Biochemist: A tyrosine sits among leucines and methionines on the strands of our target, a PRC-barrel domain protein from Thermincola. What does a nanobody need to fit that surface?

The target sequence is: MEKLRKGRELIGLSVVELNSGKNLGEVKDILYSPIENKVMAFLIADNGWFWGAKVLPYEEALYIGRDMVMVSDAGKIHNTKYHSDYNKMYQDRIDIRGCQLISGAGEIMGTIQDIIINPAGRITGYELSNGVIDDILKGRKVLAVPDNMVISDDVVIVTAGTNVKNSI

The starting nanobody is: EVQLVESGGGLVQPGGSLRLSCAASDYTSGIAFNGWYRQAPGKGREFVAAILEDGNTYYADSVKGRFTISRDNSKNTVYLQMNSLRAEDTAVYYCAALRDTRSAPFYWGQGTQVTVSS

The predicted pose of the binder on its target:
């Protein structure tokens, strides 16, 4: 059975260097693509425009556990200030958490609260909220990765073929 | 707290073999990683081999094909099988463990001497 986890469960994980045993910091956030349906990198630090951000590409993690991430050496963590590919990834990041989800017919389907990912870093779905009272009474729902998604400002529009089920 | 005790070191001729053992305390549940490191005289500690919670193994380039790390969870013991030993493998070998926790503490054994000499 494939272990799924919410993106927020990765925040706060300790980052440990295999080669030295040193703690290199902690995961501050995840950088993901709702277009490519995958987690791109862990954000380790965001020190502003002067010092840049530090990212660990998802594929460079040797182990992603409940409370820690292991990497072979600190050289796998890249500063976006000095690496144009990772700078573009960071600057062009798309974050749909907090966006309102709307059907092609204009029906409000809820608010995207988080992403659901598998161990390989593939996004398999999105956690939805329909307000505090509904979430308490009925639980949150999961939208499977839709066939088509249009992202504009605070709104995500999906078309036919979308599947929503209760999150358990 | 995890306690680690290494054994199996000794004097061996070049081309010979040794098997190191690392026994862990019964409090080792939640271990993300078990590993071996070594330190030759006058040098820094270097990575040798690791086995992760999911069973994946990793080796330093200098030992690939010669050394094999394994784990027996029923005995809370990690092994390092060292074959085709060379003089440059002479070092104190340390067992290490890392818990899958937010503090991610690294635990070290006291070390066992391996000497490869004719």

Structural biologist: Every structure and outcome here is a prediction, with no measured affinity behind it. Numbering runs sequentially along each chain, rather than by an antibody scheme. The starting nanobody, our first working design, has no reliable placement on the target.

Biochemist: What does D100N do, in the binder's CDR3?

Structural biologist: It ranks worse. The amide removes a negative charge while keeping the shape, but neither version docks convincingly, so contacts can't explain the drop.

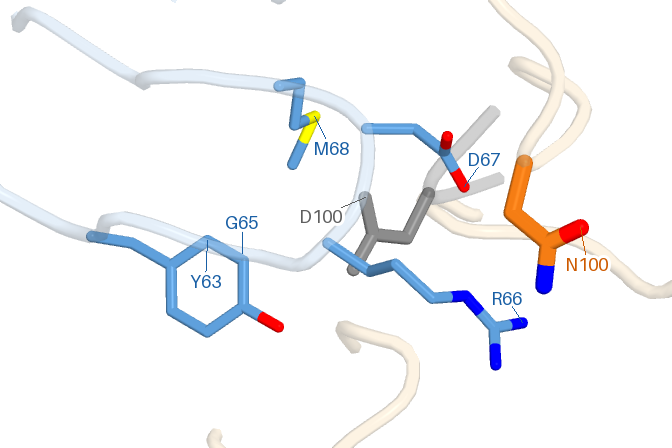
D100N is shown with the old side chain gray, the new one orange, and target residues Y63, G65, R66, D67 and M68 blue. Throughout, dashed lines are the polar contacts of just the one model drawn; the text goes by what most predictions agree on, which may be fewer bonds.

Biochemist: And A50V, in CDR2?

Structural biologist: Computed binding stays about level. Valine adds branched bulk, but the placement remains uncertain, and we keep alanine.

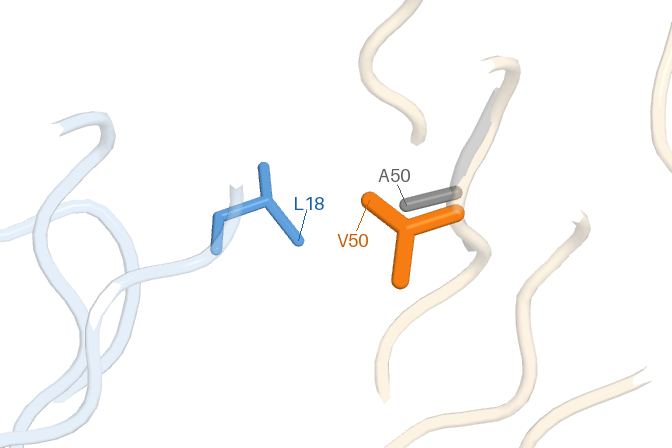
The binder's A50V appears with target L18.

Biochemist: What about an aromatic side chain, with D100Y?

Structural biologist: That is expected to reduce affinity. A large ring replaces the small acid, and no dependable binding mode emerges.

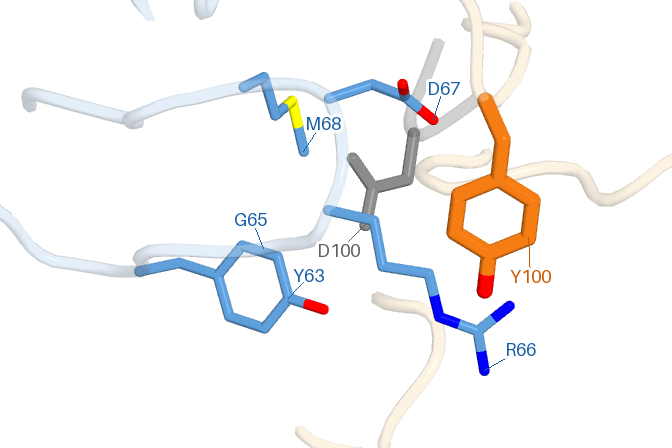
D100Y is drawn with target Y63 and G65 through M68.

Biochemist: Further along CDR3, how does F106H fare?

Structural biologist: It is inferior by the score. Histidine is smaller and more polar than phenylalanine, but the complex is too uncertain to say whether that is why.

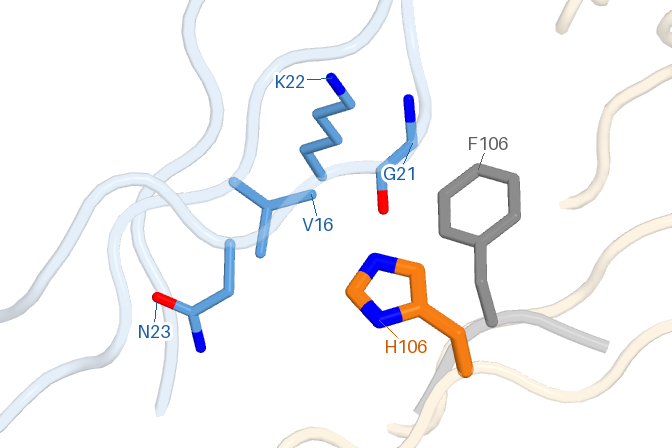
F106H is shown with target V16, G21, K22 and N23.

Biochemist: Suppose the mutation is D100L.

Structural biologist: Computed binding goes down. Leucine offers hydrocarbon in place of charge, and the nanobody's position is still unsettled.

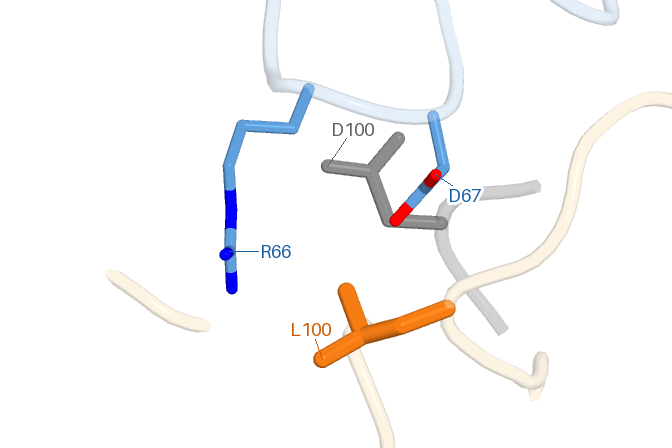
D100L appears with target R66 and D67, the old binder laid onto the new pose.

Biochemist: And D100E, which keeps the charge?

Structural biologist: This variant ranks worse, again without trustworthy contacts. Since asparagine, tyrosine, leucine and glutamate all trail aspartate, I infer that both its charge and its short reach may matter.

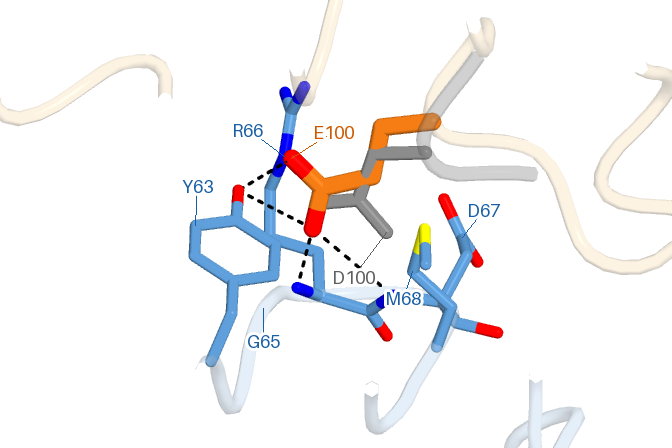
D100E is drawn with target Y63 and G65 through M68.

Biochemist: What happens with R102L, also in CDR3?

Structural biologist: It is predicted to be damaging. Arginine's charge and side-chain hydrogen-bond donors go, though neither model is firm enough to identify their partners.

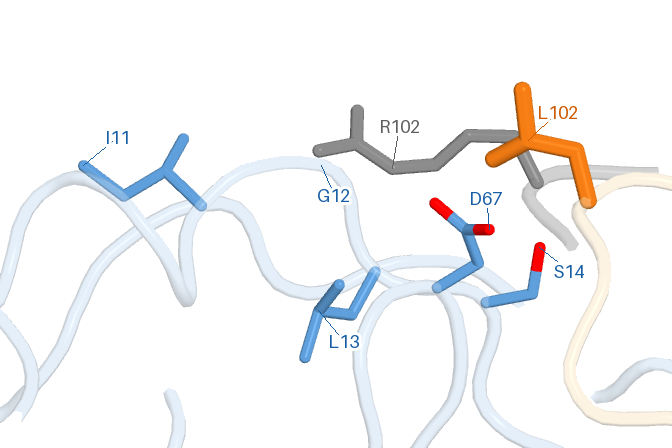
R102L is shown with target I11 through S14 and D67.

Biochemist: Next door, T101Y?

Structural biologist: Expected affinity falls. Tyrosine carries its hydroxyl on a much larger side chain, but the docking is too doubtful to interpret.

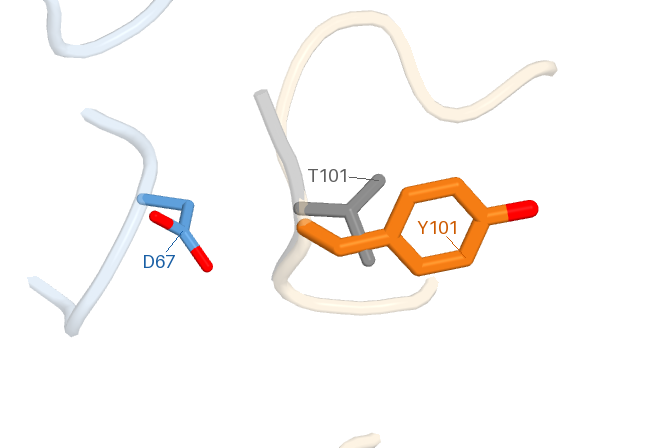
T101Y appears with target D67.

Biochemist: How does T101V compare with the working design?

Structural biologist: It ranks worse. Valine keeps threonine's shape without the hydroxyl, so both mutations here may reflect a preference for a small polar residue. There are no reliable contacts to confirm that.

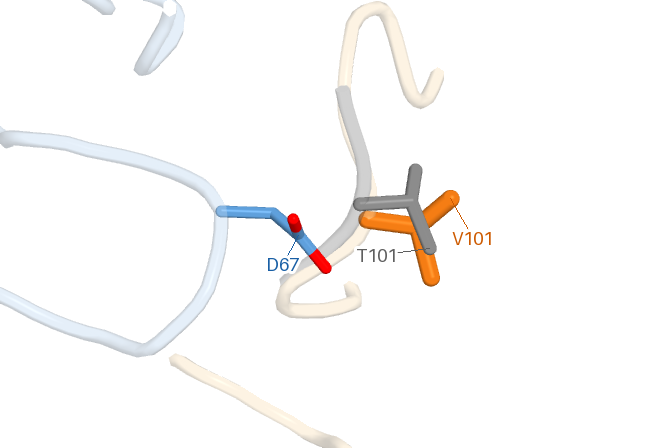
T101V is drawn with target D67.

Biochemist: What of S103Y, in the same loop?

Structural biologist: Computed binding drops. The loop gains a bulky ring and the complex stays poorly defined, leaving the cause open.

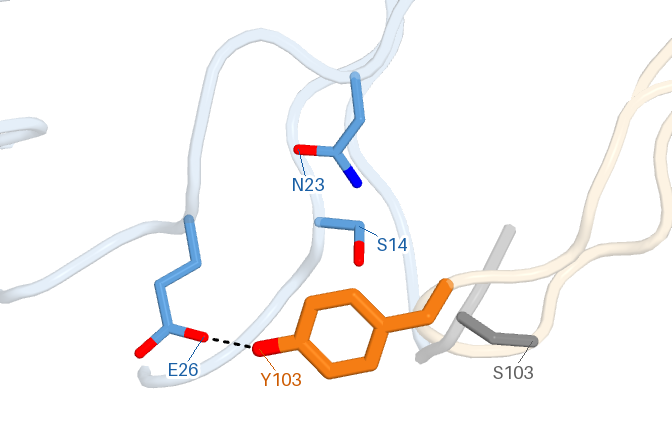
S103Y is shown with target S14, N23 and E26.

Biochemist: Over in CDR2, what does E53W do?

Structural biologist: It is expected to reduce affinity. Exchanging the acid for a broad indole yields no credible placement, and the starting sequence remains the working design.

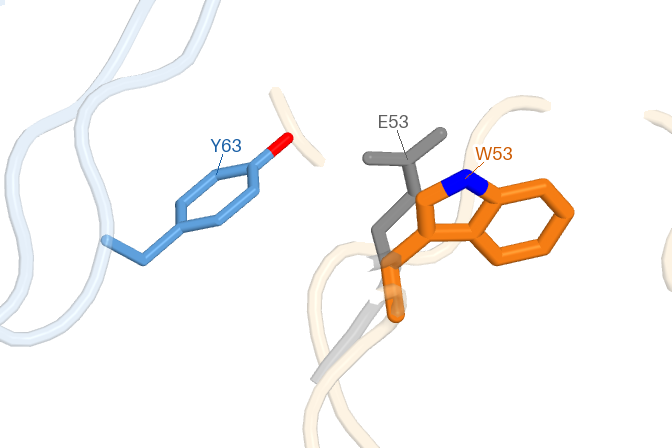
E53W appears with target Y63.

Biochemist: And F33M, in CDR1?

Structural biologist: Computed binding goes up sharply, and this becomes the working design. Where the phenylalanine version had no settled position, the binder's M33 now rests against target L18 and M70. Flexible methionine plausibly adapts to those hydrophobic side chains in a way a rigid ring cannot.

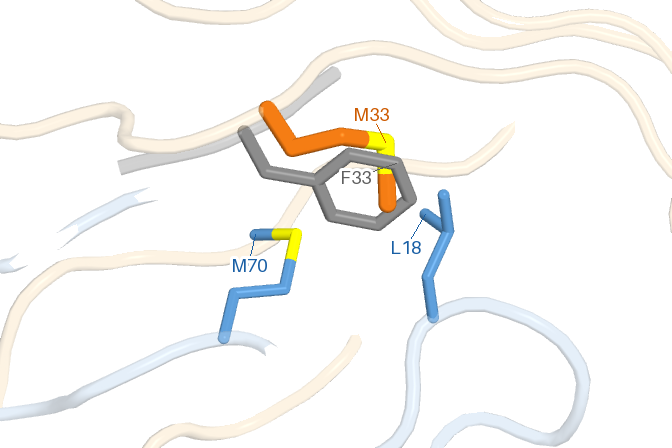
F33M is drawn with target L18 and M70.

Biochemist: With M33 in place, what about its neighbor, A32G?

Structural biologist: That is predicted to be severely damaging, so alanine stays. The binder's A32 packs against target Y63, whereas glycine only grazes Y63 and M68. Binder L52 also loses target M70, and binder D100 stops packing against Y63, although binder L98 picks up M70. The methyl group probably both fills space and steadies the loop, since glycine allows more backbone motion.

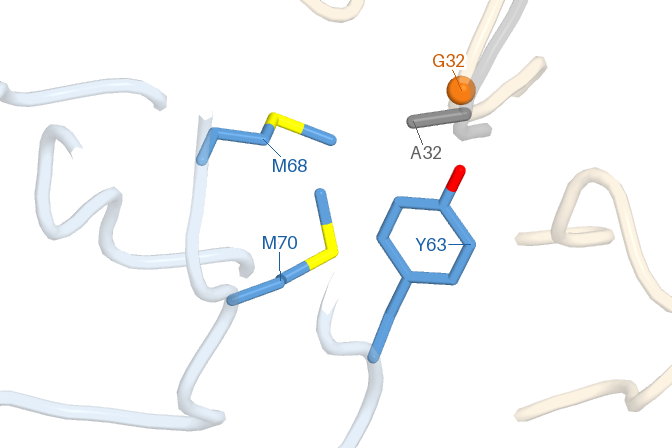
A32G is shown with target Y63, M68 and M70.

Biochemist: How does F106W fare in CDR3?

Structural biologist: It is predicted to be tolerated, with about the same rank. Both rings lie against target V16 and G21, and tryptophan adds a hydrogen bond to the G21 backbone. That bond may only repay the cost of shedding water. We keep phenylalanine.

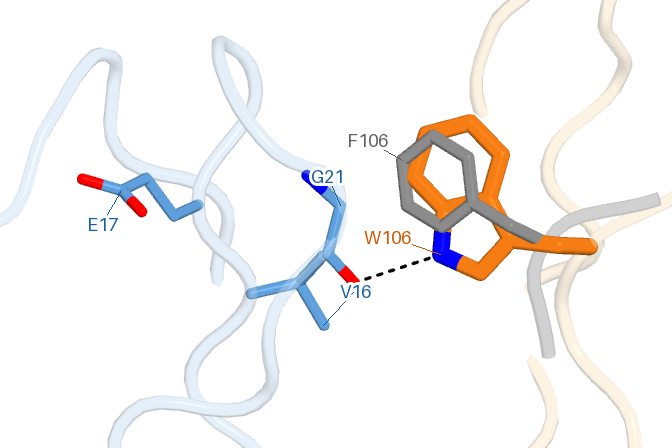
F106W appears with target V16, E17 and G21.

Biochemist: What about L52F, in CDR2?

Structural biologist: It is expected to enhance affinity, and joins F33M in the working design. Leucine touches target L62 and M70; phenylalanine keeps both and reaches Y63 too. Elsewhere, binder A32 gains contact with target M68, binder D54 with Y63, and binder Y58 with L18, while binder D100 gives up its hydrogen bond and packing with Y63. The broader ring seems to cover this hydrophobic patch more fully, outweighing that loss.

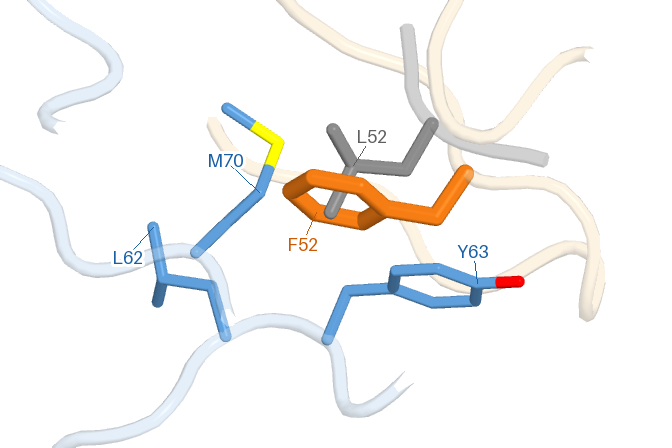
L52F is drawn with target L62, Y63 and M70.

Biochemist: And R102P, in CDR3?

Structural biologist: Computed binding is essentially unchanged, and arginine stays. The binder's R102 packs against target G12, L13 and D67, forms a salt bridge with D67, and hydrogen-bonds to the G12 and D67 backbones, while its own backbone bonds to target S14. Proline retains only the packing against D67. Binder D100 regains its hydrogen bond to target Y63 but stops packing against M68, and binder D54 leaves Y63. The contacts don't explain the tie, though proline may compensate by stiffening the loop, which leucine would not do.

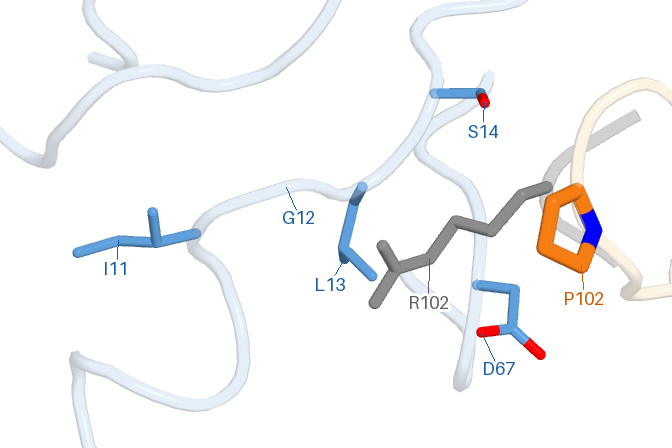
R102P is shown with target I11 through S14 and D67.

Biochemist: Which design comes out best overall?

Structural biologist: The one carrying F33M and L52F, which ranks far better than the start and has a confidently predicted interface.

Its sequence is: EVQLVESGGGLVQPGGSLRLSCAASDYTSGIAMNGWYRQAPGKGREFVAAIFEDGNTYYADSVKGRFTISRDNSKNTVYLQMNSLRAEDTAVYYCAALRDTRSAPFYWGQGTQVTVSS

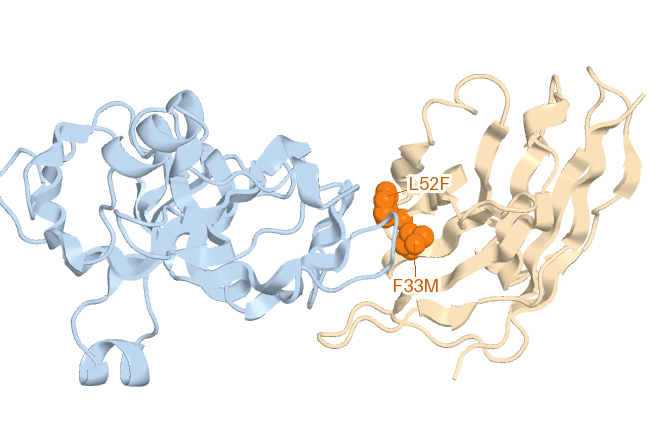
The whole final complex shows the target pale blue and the binder pale orange, with the F33M and L52F side chains as orange spheres.

Biochemist: So what does this target want from a binder?

Structural biologist: The predictions favor well-fitted hydrophobic cover over target L18, L62, Y63, M68 and M70. On the binder, that means flexible methionine at 33, an aromatic ring at 52, and alanine's methyl at 32. Binder F47, A50 and Y58 gather around target L18, whose backbone takes a hydrogen bond from binder Y37. Binder L98 meets both target methionines.

Around that patch, they favor keeping the binder's polar residues. In the final model, E53 hydrogen-bonds to target Y63, and D100 bonds to the backbone of target R66, D67 and M68, despite D67's like charge. Binder position 106 accepts phenylalanine or tryptophan, and 102 arginine or proline, so extra hydrogen bonds alone don't guarantee better computed binding.

The predictions argue most strongly against glycine at 32 and phenylalanine at 33. They also disfavor the tested replacements of binder D100 and T101, along with E53W, R102L, S103Y and F106H, though those comparisons come from a starting nanobody whose placement is uncertain.